Client: My target is a tail assembly chaperone from Streptomyces: MATVVSTADYTQKIAEDIPARIGSVSMTARCPKDVVWNELAKRHEAGDTSGSESMLMYLSAAIFGTDNGEKIRAMLDDPDNREVTYTSLGGVIGYLVEKWGPEAQAHFEALQAGTGNRQARRLAAKKTTAKKTAAKQVPRKRAAASRR

The starting design is a minibinder of 71 residues: SEAATRRYLIRLYALLSLRESMVEELERRAEEEEEAGGSEASRRRAREYRRQARDLRRMMRRVRRQIEELQ

Here is the predicted structure of the unmutated complex.
């Protein structure tokens, strides 16, 4: 059987996924790649507010997925939907940015590094005695607790 | 770390950009309702849009303070 190399095997999550409910629809919020945030930040630097609806939809699709982005648009455009508004969506997105802040990101990156180290320890243990277990726990804990 | 803080700052600027664009759209919609207005429903919608814009501006002030504290 042919082996297919995949980018999925080398991809790590940026931050923890967060369960969300927008109106009546349950969704999973995933932190977008830096290119998404960089594009919006460049518009702020330039004072460019053009394409406001497309900005919200672009970010919503990046966070929740394209299908859920379209559901959000439908709820936002529905005059009878009093819950889903620019303000409430702005509030939810602000909450997500806060939850994906530097402390949470540092903790998540430390957990992913620990997982990778655990895999390396398993492979090493098959050949020899694992000697790195205690040292990895101490430095990772200090780094995860650090905040700036 | 410094890199994590820089990424967070970029996200805060992105949040400002989004909220600025939302405010502009809300004010545009309020103006449209006022120009078309002659009904209480239309006036109520315009007031609601402007209230949303004020709320978003309040949220933006908080974000600007966060940016200042990190720089």
């Amino acid at each position: 059987m042919a082996t297919v190399v995949s980018t999925a095997d080398y991809t790590q999550k940026i931050a923890e996924d967060i369960p969300a409910r927008i109106g009546s629809v349950s969704m999973t919020a995933r932190c977008p790649k830096d290119v998404v945030w960089n594009e919006l930040a460049k518009r702020h630097e330039a004072g460019d507010t053009s394409g406001s609806e497309s900005m919200l939809m672009y970010l919503s699709a990046a966070i929740f997925g394209t299908d859920n982005g379209e559901k959000i648009r439908a709820m936002l455009d529905d005059p009878d939907n009093r819950e889903v508004t620019y303000t409430s969506l702005g509030g939810v997105i602000g909450y997500l940015v806060e939850k994906w802040g530097p402390e949470a990101q540092a903790h998540f990156e430390a957990l992913q590094a620990g997982t990778g180290n655990r895999q390396a320890r398993r492979l090493a243990a098959k050949k020899t005695t694992a000697k790195k277990t205690a040292a990895k726990q101490v430095p990772r804990k200090r780094a995860a607790a650090s905040r700036r | 770390s410094e890199a994590a803080t820089r990424r967070y700052l970029i996200r805060l600027y992105a949040l400002l950009s989004l909220r600025e664009s939302m405010v502009e759209e809300l004010e545009r919609r309020a103006e449209e309702e006022e120009e078309a207005g002659g009904s209480e429903a239309s006036r109520r919608r315009a007031r609601e849009y402007r209230r949303q814009a004020r709320d978003l501006r309040r949220m933006m002030r908080r974000v600007r303070r966060q940016i200042e504290e990190l720089q």

Where does it sit?

Consultant: Its first helix lies along a mostly helical site, running from the target's Asp34, Trp37 and His44, past hydrophobic Leu56 and Ile93, to Tyr86. Its second helix touches the target around Thr87. All structures and outcomes here are computed, and none is confirmed by experiment.

Client: What does L18F do?

Consultant: It is predicted to improve binding. In the first helix, binder Leu18 touches target Met55, Leu56 and Ile93. Phenylalanine keeps the latter two and trades Met55 for Leu59, so its larger ring probably fills this hydrophobic patch better. Binder Arg29 also gains a salt bridge to target Asp77, although binder Glu25 approaches the like charge of target Glu53. This becomes the best design so far, and L18F carries forward.

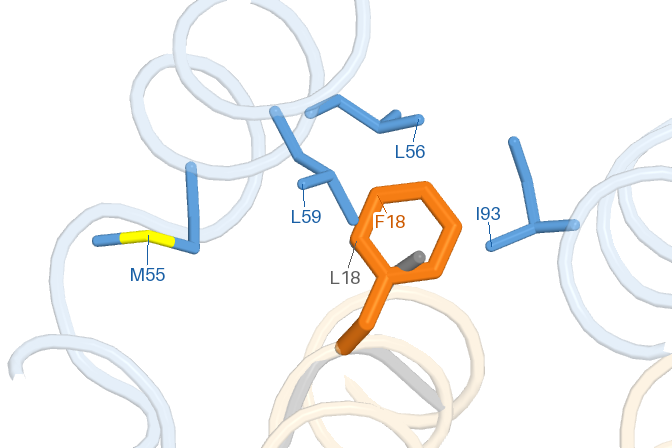
L18F beside target Met55, Leu56, Leu59 and Ile93, with the old side chain gray, the new one orange and target residues blue. These views use one predicted model apiece and draw its polar contacts as dashes; the discussion ignores those that don't recur across predictions.

Client: And adding E69A?

Consultant: Computed binding holds steady. Near the end of the second helix, neither glutamate nor alanine makes lasting contact with the target. The edit is not kept.

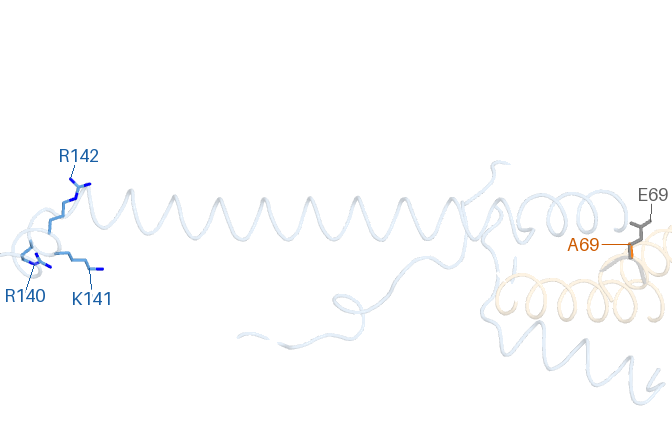
E69A with target Arg140, Lys141 and Arg142.

Client: How about R7S?

Consultant: Computed binding goes down. Early in the first helix, binder Arg7 forms a salt bridge with target Glu109, whereas serine only grazes target Asp34. Losing the long, positive side chain near these acids is the likely cost, and Arg7 stays.

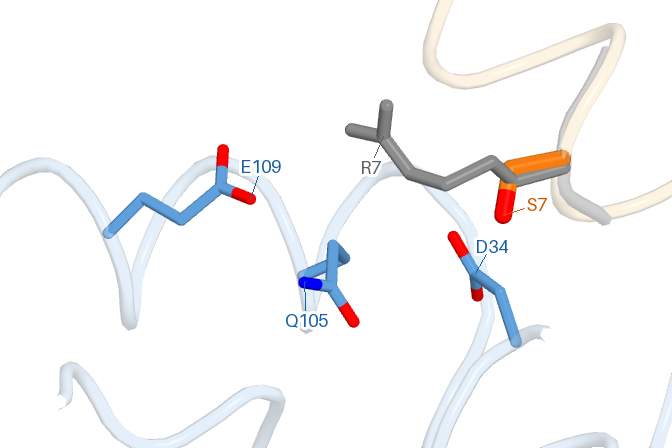
R7S with target Asp34, Gln105 and Glu109.

Client: What about R7L together with Y13N?

Consultant: That variant is predicted to impair binding severely. Binder Leu7 meets target Phe108 but cannot bridge to Glu109. Binder Tyr13 rests against target Ala41 and His44, while the smaller asparagine finds no stable partner. Binder Leu15, Leu16 and Ser17 lose packing too. Either edit could contribute, and both are dropped.

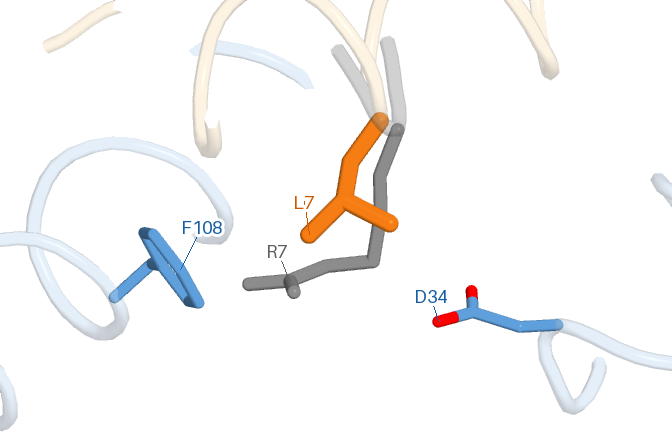
R7L with target Asp34 and Phe108.

Client: What happens with E68D?

Consultant: Predicted binding is about the same. This second-helix position has no regular target partner with either acid, so shortening it seems immaterial. Glu68 remains.

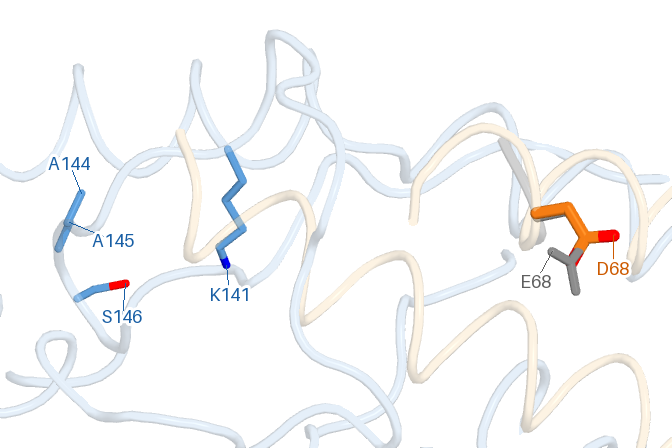
E68D with target Lys141, Ala144, Ala145 and Ser146.

Client: And E24Q?

Consultant: It leaves computed binding essentially unchanged. Glutamine lies against target Thr49 just as binder Glu24 does, suggesting that this contact needs no charge. Elsewhere, binder Arg29 gains packing with target Tyr86, and binder Glu20 loses a hydrogen bond to target His44. The edit is set aside.

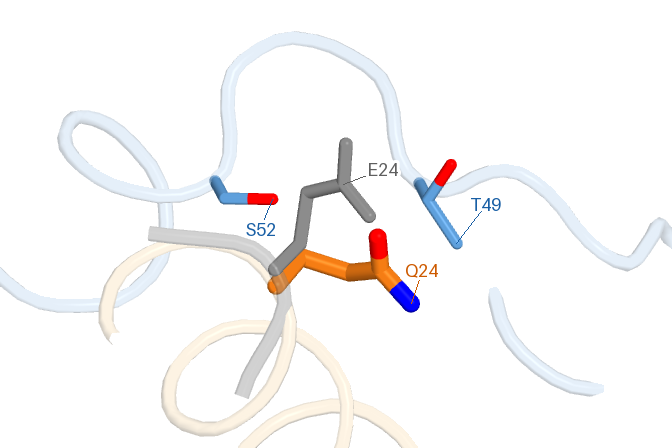
E24Q with target Thr49 and Ser52.

Client: How does I10Q fare?

Consultant: It is predicted to impair binding. Binder Ile10, in the first helix, nestles against target Trp37 and Asn38. Glutamine only brushes those two and Ala41. A flexible, polar side chain probably covers the tryptophan less well, so isoleucine stays.

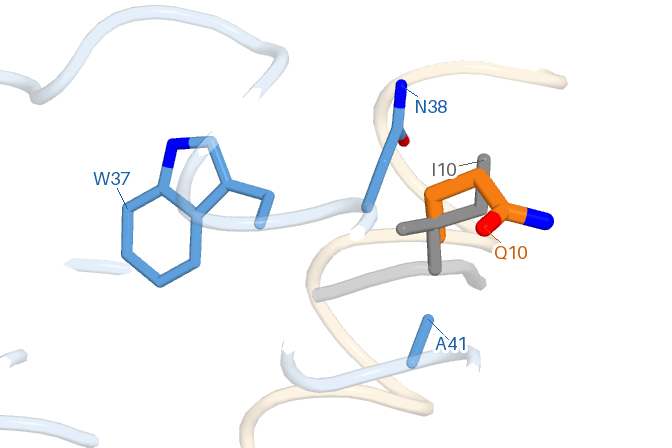
I10Q with target Trp37, Asn38 and Ala41.

Client: What does E68A do?

Consultant: Computed binding stays level with the best design so far. Alanine, like binder Glu68, has no persistent target contact, so the charge here appears dispensable. Nothing is carried forward from this variant.

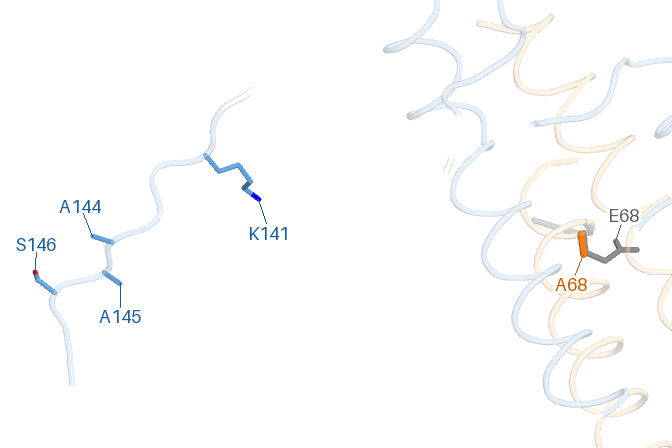
E68A with target Lys141, Ala144, Ala145 and Ser146.

Client: And S17E?

Consultant: No real change in binding is predicted. Midway along the first helix, binder Ser17 touches target Leu40 and His44 and hydrogen bonds to the Leu40 backbone. Glutamate keeps the packing and exchanges that bond for a salt bridge with target Arg43. The gain and loss may cancel, and serine is retained.

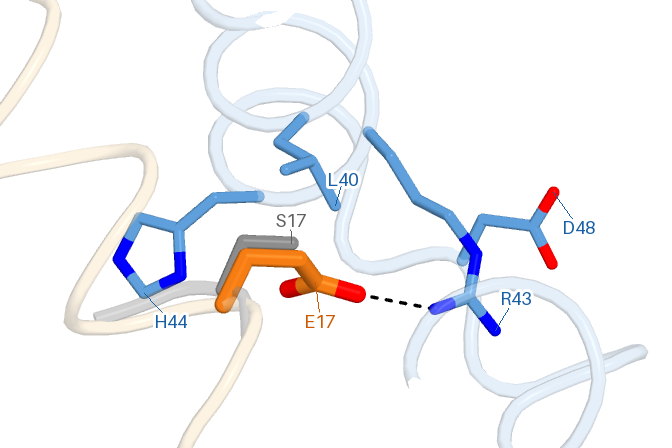
S17E with target Leu40, Arg43, His44 and Asp48.

Client: What about E2D with D55L?

Consultant: Computed binding goes down, so neither is kept. Binder position 2 makes no lasting contact before or after. In the second helix, both Asp55 and its leucine replacement touch target Thr87, while binder Arg29 gains packing with target Tyr86. These contacts do not explain the decline or show which edit causes it.

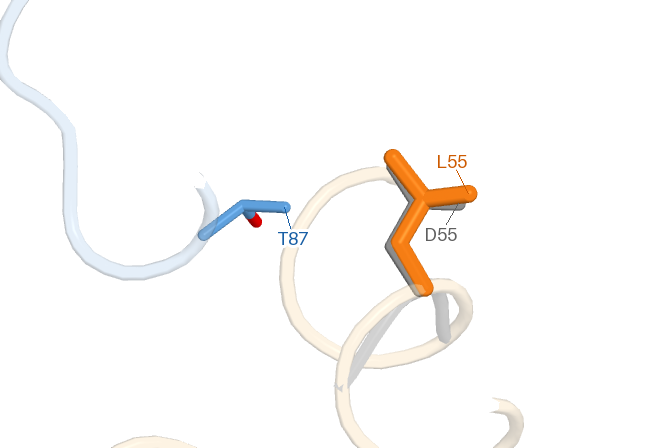
D55L with target Thr87.

Client: How do S17W and L26K do together?

Consultant: Computed binding goes down sharply. Binder Trp17 reaches target Leu40, Arg43, His44 and Met55 and bonds to the backbone of Asp48 instead of Leu40. Binder Lys26 loses leucine's contact with target Tyr86. The whole binder shifts, and its Arg7, Tyr8 and Arg11 lose their respective links to target Glu109, Pro102 and Trp100. Tryptophan's bulk, the lost hydrophobic contact or both could be responsible. Both edits are discarded.

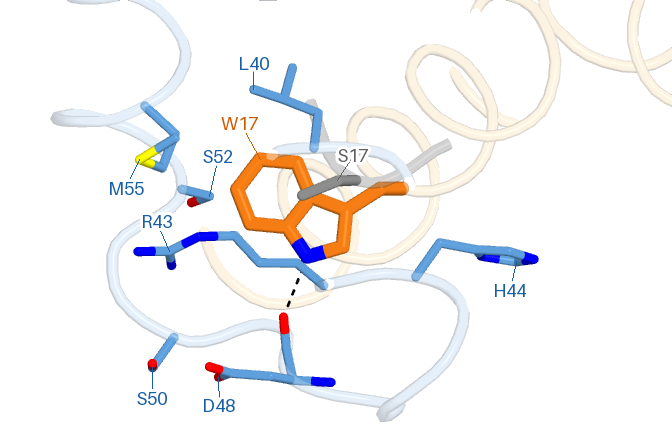
S17W with target Leu40, Arg43, His44, Asp48 and Met55.

Client: And I10T with E68A?

Consultant: Predicted binding is about level, and neither edit is adopted. Binder Thr10 preserves isoleucine's packing against target Trp37 and Asn38, while binder Ala68, neutral on its own, again lacks a steady partner. Threonine branches at its beta carbon, as isoleucine does and glutamine does not, so shape may matter more here than polarity.

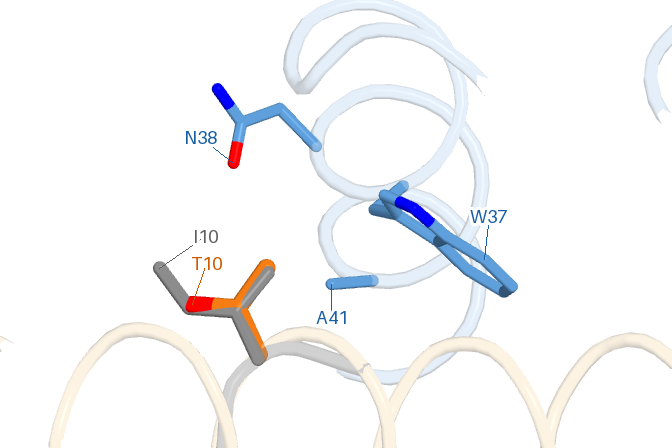
I10T with target Trp37, Asn38 and Ala41.

Client: What happens with R29F and Q71S?

Consultant: The pair is predicted to impair binding and is dropped. Binder Arg29 makes a salt bridge to target Asp77 and a hydrogen bond to Tyr86, whereas phenylalanine only leans on that tyrosine. Binder Gln52 also loses contacts with target Thr85 and Thr87. Position 71, the binder's tip, has no steady contact either way. The lost arginine is the likelier cause, though no variant isolates it.

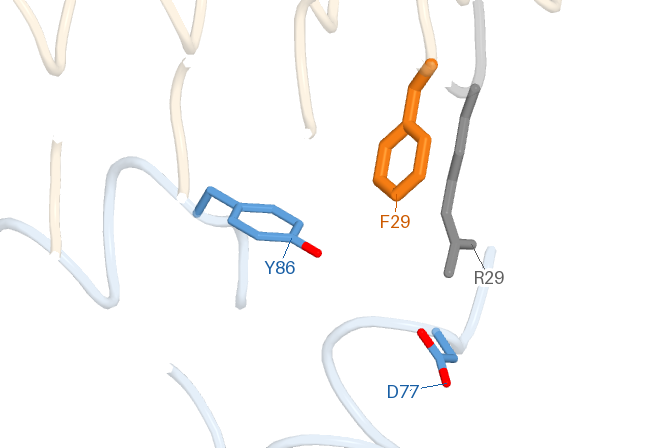
R29F with target Asp77 and Tyr86.

Client: How about A14V?

Consultant: Computed binding goes down a long way. Binder Ala14 sits against target Trp37 and Leu40, and valine adds Ala41. However, binder Ser17 loses both its packing and its hydrogen bond with target Leu40, and binder Leu16 leaves target His44. Despite some new contacts elsewhere, two extra methyl groups seem to be too much for this close fit. Alanine stays.

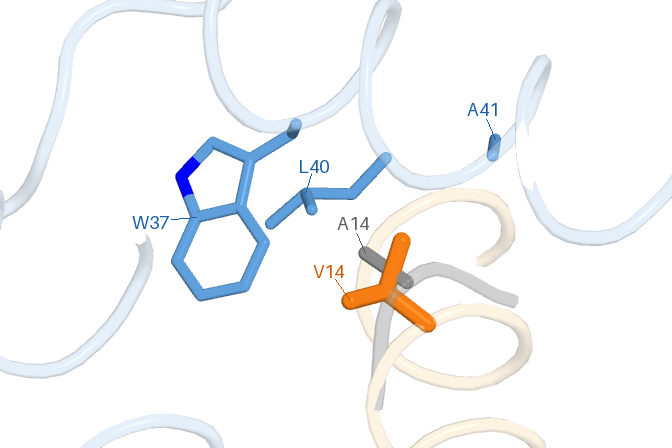
A14V with target Trp37, Leu40 and Ala41.

Client: And L12I?

Consultant: It is predicted to impair binding greatly, so Leu12 remains. Both side chains only skim target Val97 from the first helix, and farther along, binder Met22 loses contact with target Leu89. Those contacts do not account for so large an effect.

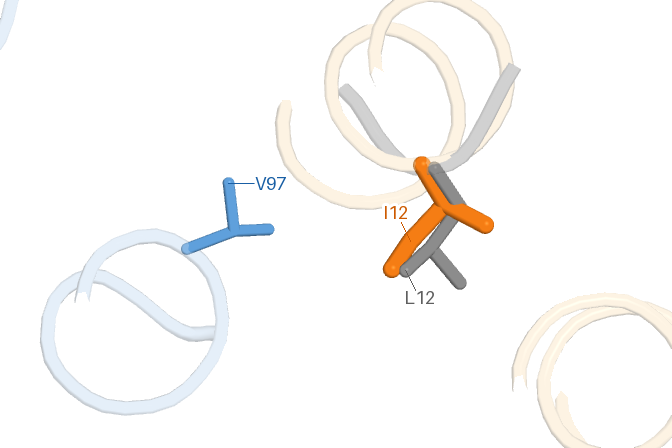
L12I with target Val97.

Client: What does I10H do?

Consultant: Computed binding goes down steeply. Binder His10 hydrogen bonds to target Asn38 but gives up isoleucine's packing on Trp37 and Asn38. Binder Tyr13, Leu15 and Ser17 lose packing as well. This fits the apparent preference for a compact, branched residue here, and the edit is rejected.

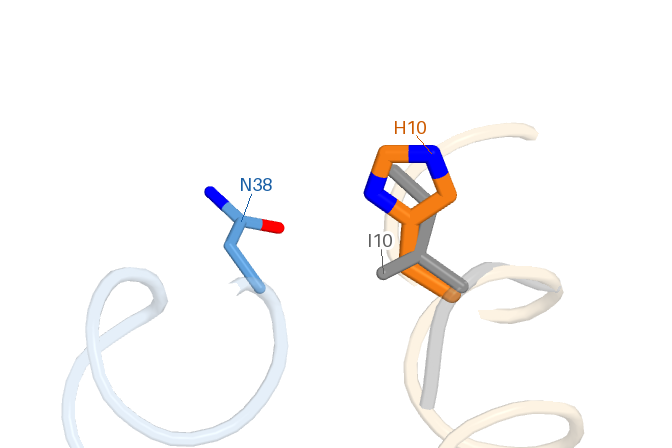
I10H with target Asn38.

Client: What about S21V with L26A?

Consultant: Together they are predicted to improve binding. Binder Ser21 touches target Ser52 and hydrogen bonds to Arg43. Valine gives up that bond but adds target Met55 and Leu56, plausibly extending the hydrophobic interface. Binder Ala26 still touches target Tyr86, as leucine does. Binder Phe18 trades target Leu56 for Ile63, binder Glu25 gains a bond to the backbone of target Glu53, and binder Arg7 loses its bridge to target Glu109. Neither edit can take sole credit, and both are kept.

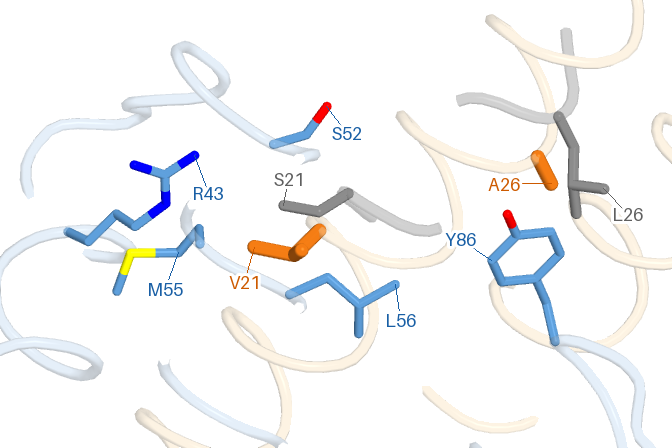
S21V and L26A with target Arg43, Ser52, Met55, Leu56 and Tyr86.

Client: Which design comes out best overall?

Consultant: The one carrying L18F, S21V and L26A, which has a confidently modelled interface and better predicted binding than the start: SEAATRRYLIRLYALLSFREVMVEEAERRAEEEEEAGGSEASRRRAREYRRQARDLRRMMRRVRRQIEELQ

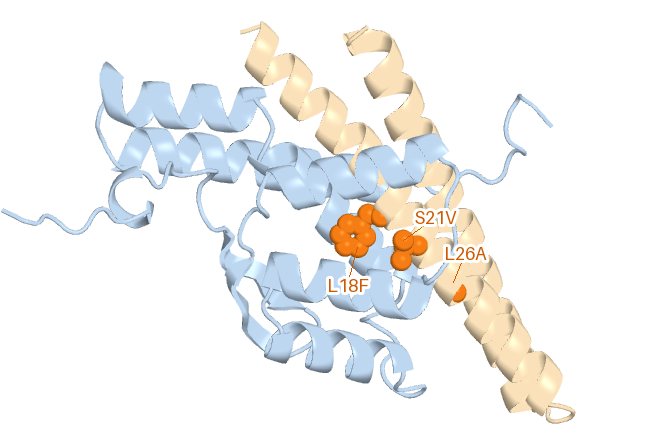
The final complex, with the target pale blue, the binder pale orange and the side chains changed by L18F, S21V and L26A as orange spheres.

Client: So what does this target want from a binder?

Consultant: The predictions favor a hydrophobic center on the binder's first helix: Phe18 against target Leu59, Ile63 and Ile93, flanked by binder Leu15, Met22 and Val21, the last assessed only alongside Ala26. Near target Trp37, they favor a small alanine at binder position 14 and a beta-branched isoleucine or threonine at 10. Leucine is preferred to isoleucine at 12, for unclear reasons.

Toward the ends of the site, they favor arginines facing acids: in the final design, binder Arg7 and Arg11 pair with target Asp34, and binder Arg29 with target Asp77. The binder tolerates glutamate at 17, glutamine at 24 and alanine at 68 or 69.

The predictions argue against serine at 7, glutamine or histidine at 10, and valine at 14. Paired edits also suggest caution about replacing Tyr13 or Arg29, or combining Trp17 with Lys26 or Asp2 with Leu55. Extra bulk appears to suit the target's hydrophobic center, but is best avoided where the helix already lies close against target Trp37 and Leu40.